Antibody Fv against a phage head-tail connector protein: interface substitutions

A glutamate at the edge of a helix stands out at this site: it sits where helix meets loop, beside aromatic and greasy neighbours, and an arginine of the starting antibody already pairs with it. The target is a head-tail connector protein from Coriobacteriales, one of the proteins that join a phage's head to its tail. Every structure and every outcome here is computed by a structure prediction model, and nothing has been measured.

Target sequence: MALLDEVRSAVRVSDGYYDPELKTLIDAALFDMQNKGVLKEFIGDDENSYPAIVKQAIVLFAKANFGLDNDEADRFMRTYNVIVCSLLNGTGGIAGVGK

Starting antibody, heavy and light variable domains: VH: QVQLVQSGAEVKKPGSSVKVSCKASGGDLYGLAIGWVRQAPGQGLEWVGSVIVIYGTANYARKFQGRVTITADKSSNIAYMELTSLRFEDTAVYYCARGFGGGGGDDDSFFFHIMVVWGQGTTVTVSS VL: QSALTQPPSASGSPGQSVTISCTGTYNDIGGHDRVSWYQQHAGKVPKLMIFEVSNRPSGVPDRFSGSKSGNTASLTVSGLQAEDEADYYCSSVDSSLGEVVFGGGTKLTVL

The predicted pose of the binder on its target:
């Protein structure tokens, strides 16, 4: 399943009408992780190489920032930040993969 | 949720420039689109332009083309609108707002058009 | 000149319904569903009431509803209350220009 399809499903929209916004959120999450020091091997140009935990972080970022009202936004961002912290400490989302 | 806090009121002379800031708090700006809307005293709302923060891509209303620059600094979490060659009719409250929703009916012209979370506004007065 | 035409005023008594029209062209209303409505009380910032023609954000009462037919979008306020007294603006996208456009605004008075 393509990353955009996973994000679209996670924010509970059924068509491509919001795809431009979802693509900006995916890119914003990748930029944020890069800016915080996450290694390019986890967040590079090939989305098929992303560890599952990286994809989960992107999904959480999109859920927090997509839409008009989101009472859960702070909780999603806290979980996102926990994942990013884990990636910076060398766990890479999947222990031992690509070390 | 993200809140938008704008810079303070400005009094400017004709022919000068103004740069209004819009700082995000409670969240990061780079997942957002930021629109700018103004309202002259006793008048309606008027779209100035917008920026897609992650890409730095700005769209401007034709009325302001050549006089306005809309930017964002992702590292400082601040968006800006600069308007140059000020005229008396530029006297207005300038709002920033978080944009949402894809642009028009053609995929080639994407920009965000729904203004969801509004800043408090910045009064710009152009007077001699 | 506003790109979208709204009546400058509208009024109703408490409990009644009022409909505010927003008329444009195929490029800004008729050809797509990117119509929004904003409420602005005097001295306050605008608030999004309706987006994508008929959708209400969380926290907007269901007595606010939106629709469109041809090149005209409509905001209907039913069960009118004193606090509904405000200025109302429609907006859309002019797909030929790639711009957000607003109506001139309608001052709603509750009698």
């Amino acid at each position: 399943m393509a990353l955009l399809d996973e994000v679209r499903s996670a924010v509970r929209v059924s068509d491509g009408y919001y795809d431009p916004e979802l693509k900006t959120l995916i890119d914003a999450a990748l930029f944020d992780m890069q800016n915080k020091g996450v290694l390019k091997e986890f967040i590079g140009d090939d989305e098929n190489s992303y560890p599952a935990i990286v994809k989960q972080a992107i999904v959480l970022f999109a859920k927090a920032n997509f839409g008009l009202d989101n009472d859960e936004a702070d909780r999603f961002m806290r979980t996102y930040n926990v994942i990013v912290c884990s990636l910076l400490n060398g766990t890479g989302g999947i222990a031992g993969v690509g070390k | 949720q993200v809140q938008l806090v704008q810079s303070g009121a400005e009094v400017k002379k004709p022919g000068s420039s103004v740069k209004v800031s819009c700082k995000a708090s409670g969240g990061d700006l780079y997942g957002l689109a930021i629109g700018w809307v103004r309202q002259a005293p006793g008048q309606g709302l008027e779209w100035v332009g917008s920026v897609i923060v992650i890409y730095g891509t700005a769209n401007y209303a034709r009325k302001f083309q050549g006089r306005v620059t809309i930017t964002a600094d992702k590292s400082s979490n601040i968006a800006y609108m600069e308007l140059t060659s000020l005229r008396f009719e530029d006297t207005a409250v300038y709002y920033c707002a978080r944009g949402f929703g894809g642009g028009g009916g053609d995929d080639d012209s994407f920009f965000f058009h729904i203004m969801v979370v509004w800043g408090q506004g910045t009064t710009v007065t152009v007077s001699s | 000149q506003s790109a979208l035409t709204q009546p400058p005023s509208a009024s109703g008594s408490p409990g009644q319904s009022v409909t505010i029209s927003c008329t444009g062209t195929y490029n800004d209303i008729g050809g797509h569903d990117r119509v929004s409505w904003y409420q602005q009380h005097a001295g306050k910032v605008p608030k999004l009431m309706i987006f994508e023609v008929s959708n209400r954000p969380s926290g907007v009462p269901d007595r606010f509803s939106g629709s469109k037919s041809g090149n005209t979008a409509s905001l209907t306020v039913s069960g009118l209350q004193a606090e509904d007294e405000a200025d109302y603006y429609c907006s859309s996208v002019d797909s030929s220009l790639g711009e957000v456009v607003f109506g001139g605004g309608t001052k709603l008075t509750v009698l």

Residues marked H: or L: belong to the antibody's heavy or light chain, and residues without a prefix belong to the target. Numbering is sequential along each chain, not a standard antibody scheme. The glutamate is Glu21, held by H:Arg98 of CDR-H3. Around it lie Tyr17, Tyr18 and the loop from Phe66 to Leu68, all facing CDR-H3 and the light chain. On the other side, CDR-H1 and CDR-H2 cover a helical patch of Thr24, Asp27, Ala28, Phe31 and Asp32. Each trial below is compared with the parent sequence, the best design so far.

Trial 1 combines H:R98Q + H:F112W + L:E52Q. In the parent sequence H:Arg98 forms a salt bridge with Glu21 and hydrogen bonds to the backbone of Asn65 and Gly67, H:Phe112 packs against Glu21, and L:Glu52 rests on Tyr17. The set is predicted to be strongly deleterious, and the parent sequence stays. The model settles on no reliable placement for the variant, so no new contacts can be read. A likely factor is that glutamine, being neutral, cannot replace the salt bridge.

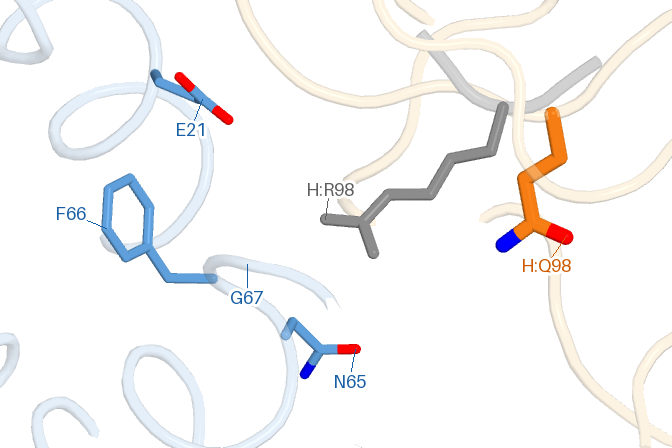
H:R98Q with target residues Glu21, Asn65, Phe66 and Gly67; the old side chain is gray, the new one orange and the target's residues blue. Each close-up shows one of several predicted models, with close polar atoms joined by dashes; the discussion ignores those that don't recur across predictions.

Trial 2 combines H:G31F + L:D33L + L:R34W. H:Gly31 in CDR-H1 lightly touches Leu25, Ala28 and Phe61, while L:Asp33 and L:Arg34 in CDR-L1 only graze Tyr17. The variant comes out behind in the prediction, and the parent sequence is kept. Its placement is uncertain. Phenylalanine is far larger than glycine, so crowding against the helix is one possible reason.

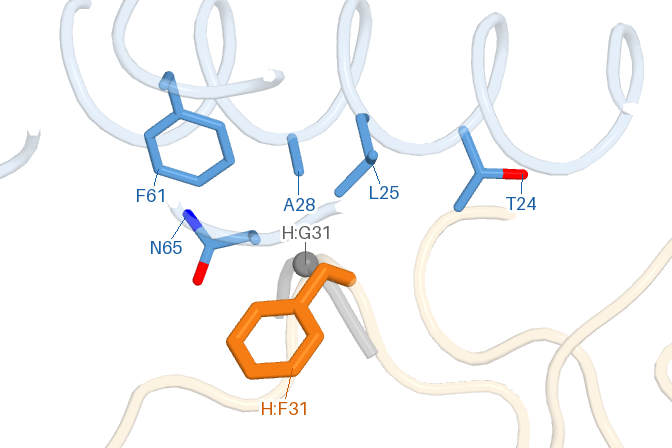
H:G31F with target residues Thr24, Leu25, Ala28, Phe61 and Asn65.

Trial 3 combines H:Y30R + L:R34K + L:F51L. H:Tyr30 in CDR-H1 packs on Ala28, Phe31 and Asp32 and hydrogen-bonds to Asp32. L:Arg34 grazes Tyr17, and the framework residue L:Phe51 packs on Leu68. By the model, this variant is much less likely to bind, and it is not carried forward. No dependable pose emerges. Arginine could suit the charge of Asp32, but it lacks the aromatic ring that covers Ala28 and Phe31, which may matter more.

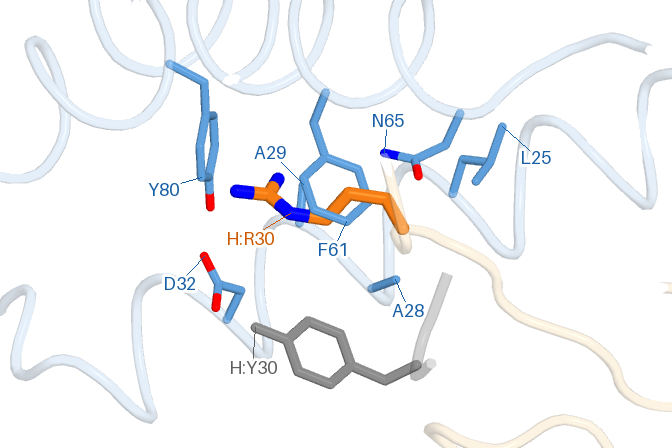
H:Y30R laid onto the earlier design's pose, with target residues Leu25, Ala28, Ala29, Asp32, Phe61, Asn65 and Tyr80.

Trial 4 pairs H:F112Y + H:I114Y, both in CDR-H3. H:Phe112 packs on Glu21, and H:Ile114 has no steady contact with the target. Predicted affinity decreases sharply, so the parent sequence stands. The variant's position is unresolved, and the known contacts do not explain so large a drop.

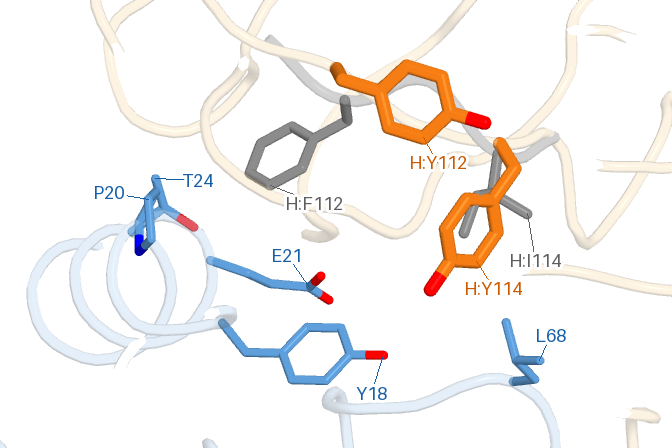
H:F112Y and H:I114Y laid onto the earlier design's pose, with target residues Tyr18, Pro20, Glu21, Thr24 and Leu68.

Trial 5 pairs H:I54P + L:R34T. H:Ile54 in CDR-H2 packs on Thr24, Asp27, Ala28 and Phe31, and L:Arg34 grazes Tyr17. The pair is predicted to be very damaging and is dropped. Again the model offers no trustworthy pose. Proline is shorter and more rigid than isoleucine, so it probably fills the patch over Phe31 less well.

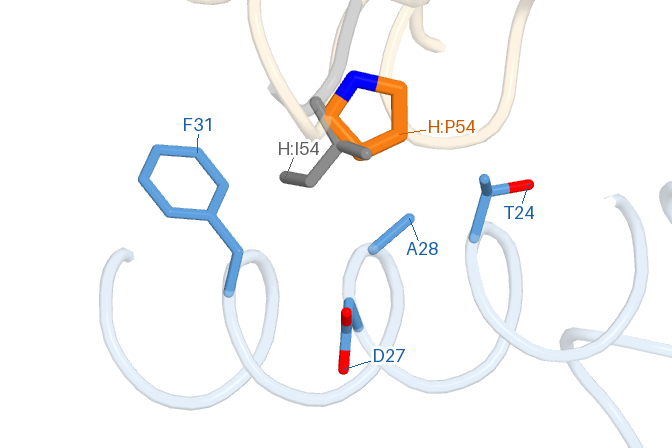
H:I54P laid onto the earlier design's pose, with target residues Thr24, Asp27, Ala28 and Phe31.

Trial 6 pairs H:D28L + H:I54M. H:Asp28 in CDR-H1 sits close to Asp32, a residue of the same charge, and H:Ile54 makes the contacts described in trial 5. This variant comes out ahead in the prediction and becomes the new parent sequence. H:Leu28 lightly touches Asp32, Phe61 and Met77, while H:Met54 keeps Asp27, Ala28 and Phe31 but gives up Thr24. Relief of the repulsion between two acids is a plausible cause, though the share of each substitution is unknown.

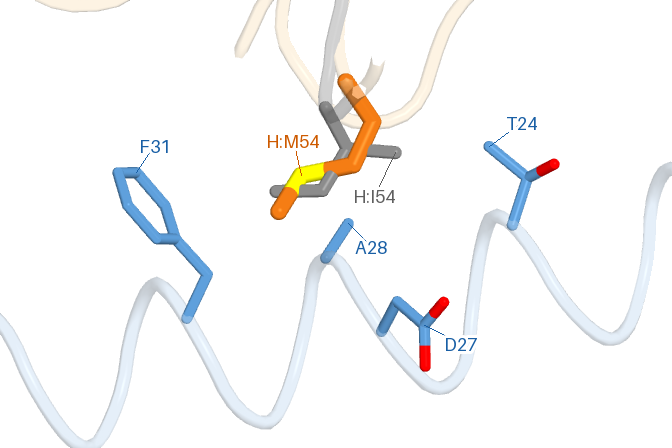
H:I54M with target residues Thr24, Asp27, Ala28 and Phe31.

Trial 7 pairs H:Y55H + H:G101I. H:Tyr55 in CDR-H2 packs on Thr24 and Asp27 and hydrogen-bonds to Asp27; H:Gly101 in CDR-H3 reaches Glu21 with a hydrogen bond from its own backbone. The variant falls far behind in the prediction, leaving the parent sequence unchanged. With no firm placement, the result cannot be assigned to either position.

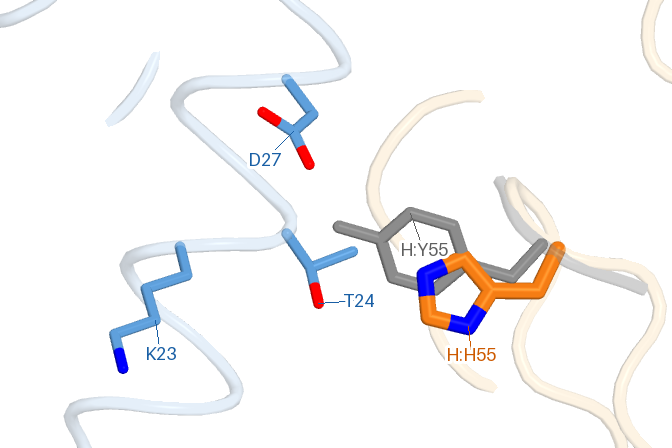
H:Y55H laid onto the earlier design's pose, with target residues Lys23, Thr24 and Asp27.

Trial 8 combines H:F100L + H:G101H + L:F51L. H:Phe100 packs on Tyr18, Glu21, Phe66, Gly67 and Leu68, H:Gly101 makes its backbone bond to Glu21, and L:Phe51 packs on Leu68. The set is predicted to be beneficial and is carried forward as the new parent sequence. H:Leu100 keeps only Tyr18 and Gly67, and L:Leu51 still covers Leu68. H:His101 retains the backbone bond and adds side-chain hydrogen bonds to Glu21, Thr24 and the backbone of Pro20, with packing on all three. H:His113 now packs on Tyr17 and Tyr18, while H:Phe112 leaves Glu21. The new polar contacts of histidine probably help, but the three changes are not separated.

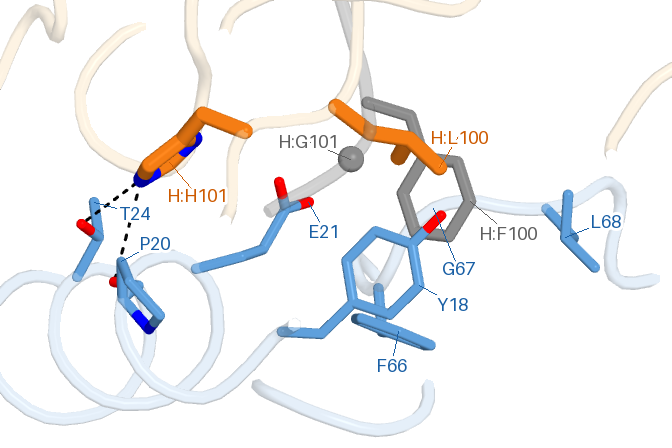
H:F100L and H:G101H with target residues Tyr18, Pro20, Glu21, Thr24, Phe66, Gly67 and Leu68.

Trial 9 pairs H:R98N + H:G103Y. H:Arg98 still holds Glu21 and the backbone of Asn65 and Gly67, and H:Gly103 shares a backbone-to-backbone hydrogen bond with Tyr17. Predicted affinity drops heavily, and the parent sequence remains. H:Asn98 has no steady contact with the target. H:Tyr103 keeps its backbone bond and packs on Tyr17 and Pro20, but H:His113 loses both tyrosines. The missing charge opposite Glu21 is the likeliest reason.

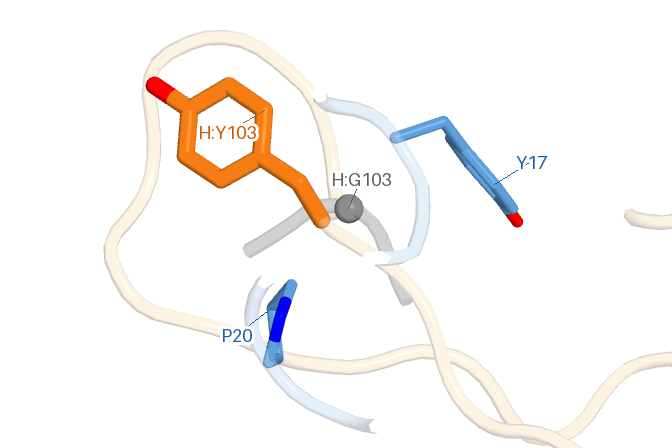
H:G103Y with target residues Tyr17 and Pro20.

Trial 10 pairs H:Y30K + H:G102L. H:Tyr30 has the contacts given in trial 3, and H:Gly102 in CDR-H3 lightly touches Tyr17 and Pro20. The pair is predicted to be deleterious and is set aside. H:Lys30 gains a salt bridge with Asp32 and still packs on Phe31, but Ala28 is lost; H:Leu102 packs on Tyr17. Nearby, H:Arg98 and H:Leu100 lose contacts with Gly67. The new charge pair apparently does not make up for the lost tyrosine and the disturbed loop.

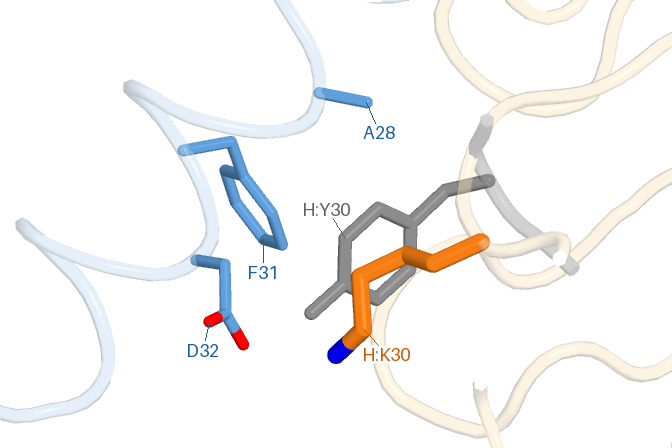
H:Y30K with target residues Ala28, Phe31 and Asp32.

Trial 11 combines H:G102L + H:I114L + L:R34Y. H:Gly102 touches Tyr17 and Pro20 lightly, H:Ile114 grazes Tyr18, and L:Arg34 packs on Tyr17. The variant is much less likely to bind, by the model, so the parent sequence holds. H:Leu102 packs on Tyr17 and Tyr18, and L:Tyr34 stays on Tyr17. However, the Gly67 contacts of H:Arg98 and H:Leu100 disappear, as does the backbone bond of H:Gly103. A bulky residue in place of glycine may be shifting the loop.

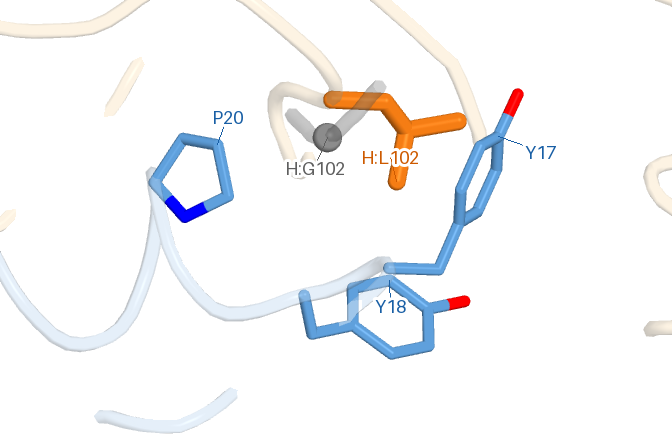
H:G102L with target residues Tyr17, Tyr18 and Pro20.

Trial 12 pairs H:I52S + H:G103Y. H:Ile52 in CDR-H2 grazes Thr24, and H:Gly103 bonds through its backbone to Tyr17. The outcome is behind the parent sequence, which is retained. H:Ser52 has no steady contact, while H:Tyr103 keeps the backbone bond and packs on Tyr17 and Pro20. H:Tyr30 swaps its hydrogen bond from Asp32 to Asn35, and Gly67 again loses H:Arg98 and H:Leu100. These shifts fit a poorer interface, but do not show which substitution is responsible.

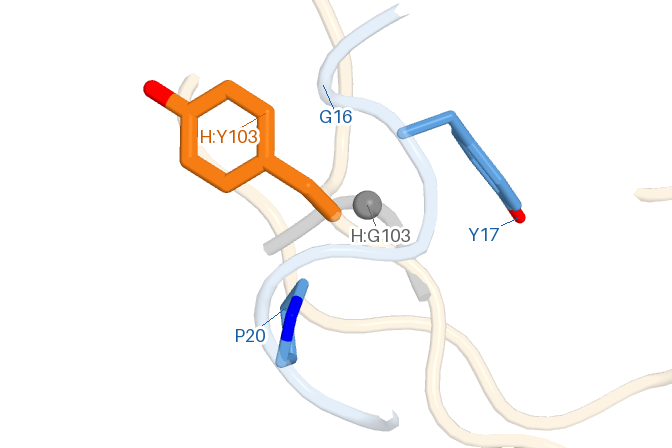
H:G103Y with target residues Gly16, Tyr17 and Pro20.

Trial 13 pairs H:G103V + L:R34G. H:Gly103 has its backbone bond to Tyr17, on which L:Arg34 also packs. The pair is predicted to be damaging, and the parent sequence is kept. H:Val103 holds the backbone bond and packs on Tyr17 and Pro20, but L:Gly34 merely brushes Tyr17. H:His113 leaves both tyrosines, and H:His101 no longer packs on Thr24. Glycine has no side chain to cover Tyr17, which may contribute.

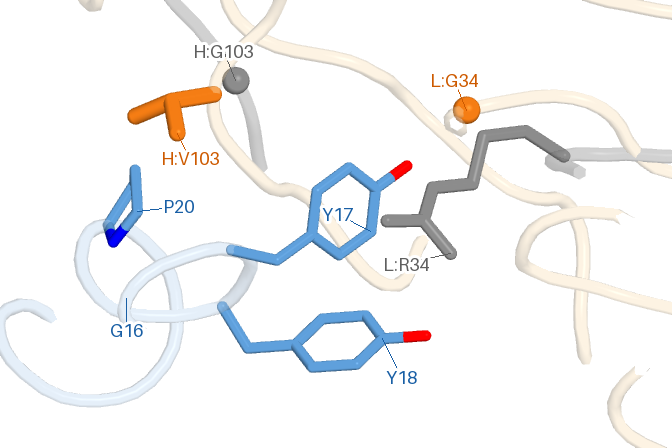
H:G103V and L:R34G with target residues Gly16, Tyr17, Tyr18 and Pro20.

Trial 14 pairs H:I52L + H:G102Q. H:Ile52 grazes Thr24, and H:Gly102 lightly meets Tyr17 and Pro20. The model places this variant far behind, and it is not adopted. H:Leu52 loses its slight contact, H:Gln102 packs on Tyr17, and H:His113 drops away from Tyr17 and Tyr18. The contact changes are modest and do not fully explain the size of the fall.

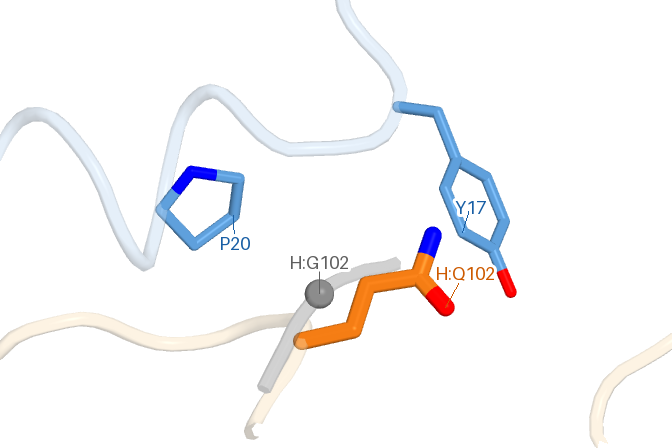
H:G102Q with target residues Tyr17 and Pro20.

Trial 15 pairs H:Y30F + H:H101G. H:Tyr30 packs on Ala28, Phe31 and Asp32 and hydrogen-bonds to Asp32, while H:His101 makes the contacts with Pro20, Glu21 and Thr24 described in trial 8. The pair is predicted to be strongly deleterious, and the parent sequence stays. H:Phe30 keeps all the packing but not the hydrogen bond. H:Gly101 keeps only its backbone bond to Glu21, and the salt bridge of H:Arg98 is lost too. The loss of polar contacts at both positions is a reasonable explanation.

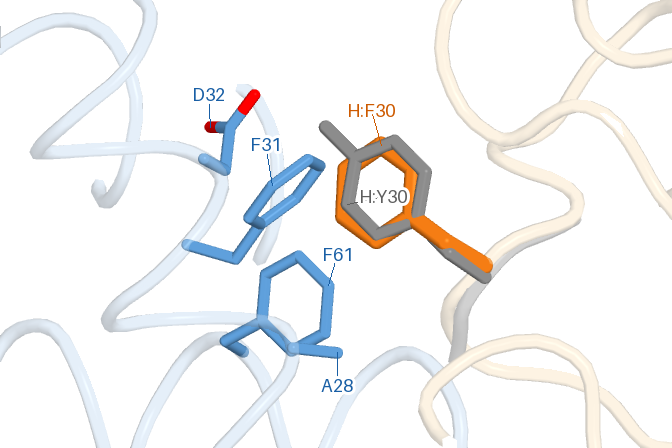
H:Y30F with target residues Ala28, Phe31, Asp32 and Phe61.

Trial 16 pairs H:L100M + L:S58R. H:Leu100 packs on Tyr18 and Gly67, and L:Ser58 in CDR-L2 barely meets Asp69. The pair is predicted to be advantageous and becomes the new parent sequence. H:Met100 packs on Tyr18, Phe66 and Gly67, and L:Arg58 forms a salt bridge with Asp71. H:His101 gives up its side-chain bond to Glu21. The added charge pair probably helps, though the methionine may share the credit.

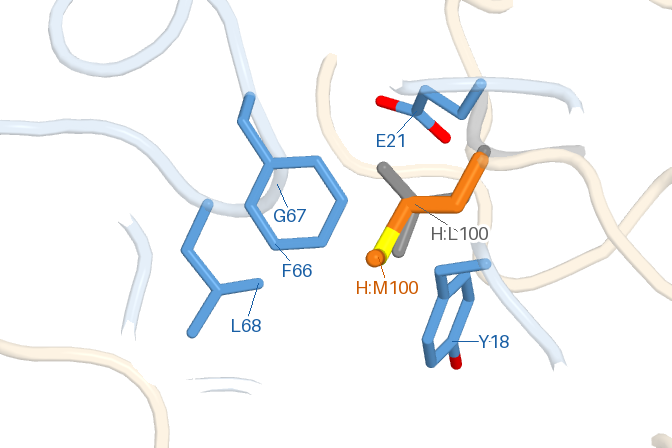
H:L100M with target residues Tyr18, Glu21, Phe66, Gly67 and Leu68.

Trial 17 combines H:Y55H + H:V116L + L:R34G. H:Tyr55 packs on Thr24 and Asp27 and hydrogen-bonds to Asp27, H:Val116 in CDR-H3 packs on Leu68, and L:Arg34 packs on Tyr17. Predicted affinity decreases greatly, and the parent sequence is unchanged. The model gives no settled pose, so the contacts cannot say which loss weighs most.

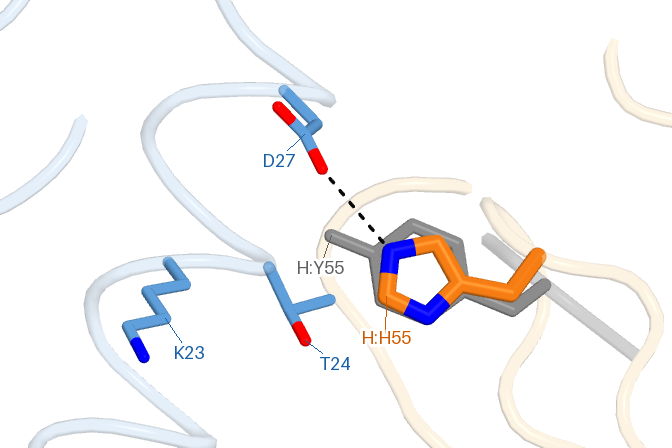
H:Y55H laid onto the earlier design's pose, with target residues Lys23, Thr24 and Asp27.

The overall best is therefore the variant from trial 16, which carries H:D28L + H:I54M + H:F100M + H:G101H + L:F51L + L:S58R relative to the start. It is predicted to be far better than the starting antibody, with a confidently modelled interface.

Final sequence: VH: QVQLVQSGAEVKKPGSSVKVSCKASGGLLYGLAIGWVRQAPGQGLEWVGSVIVMYGTANYARKFQGRVTITADKSSNIAYMELTSLRFEDTAVYYCARGMHGGGGDDDSFFFHIMVVWGQGTTVTVSS VL: QSALTQPPSASGSPGQSVTISCTGTYNDIGGHDRVSWYQQHAGKVPKLMILEVSNRPRGVPDRFSGSKSGNTASLTVSGLQAEDEADYYCSSVDSSLGEVVFGGGTKLTVL

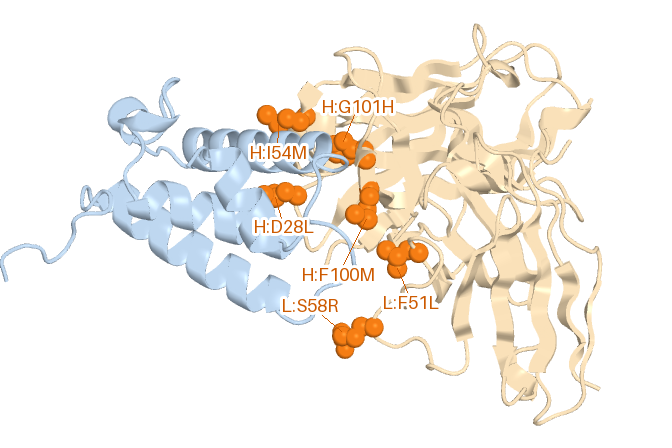
The whole final complex, target pale blue and binder pale orange, with the side chains that differ from the start as orange spheres.

What this target wants, as far as the predictions go, is a CDR-H3 that grips Glu21. They favor arginine at H:98, since both neutral replacements fall far behind, though always alongside other changes. They favor histidine at H:101, where its side chain adds polar contacts with Pro20 and Thr24; isoleucine and a return to glycine both sit in losing variants. At H:100 a flexible, greasy side chain such as methionine suits Tyr18, Phe66 and Gly67.

On the helical patch, the predictions favor tyrosine at H:30, which offers both a ring and a hydrogen bond to Asp32; arginine, lysine and phenylalanine all appear in losing sets. Tyrosine at H:55 looks worth keeping beside Asp27, and a greasy methionine at H:54 suits Phe31. An acid at H:28, close to Asp32, is best avoided. On the light chain, arginine at L:58 can pair with Asp71, leucine at L:51 is enough to cover Leu68, and arginine at L:34 is the safer choice by Tyr17, since none of its replacements comes out ahead.

The glycines at H:102 and H:103 are better left alone: larger residues there do gain contact with Tyr17, yet every such variant loses, always in company with another substitution. More contact at one position is no gain, in these predictions, if the rest of the loop lets go.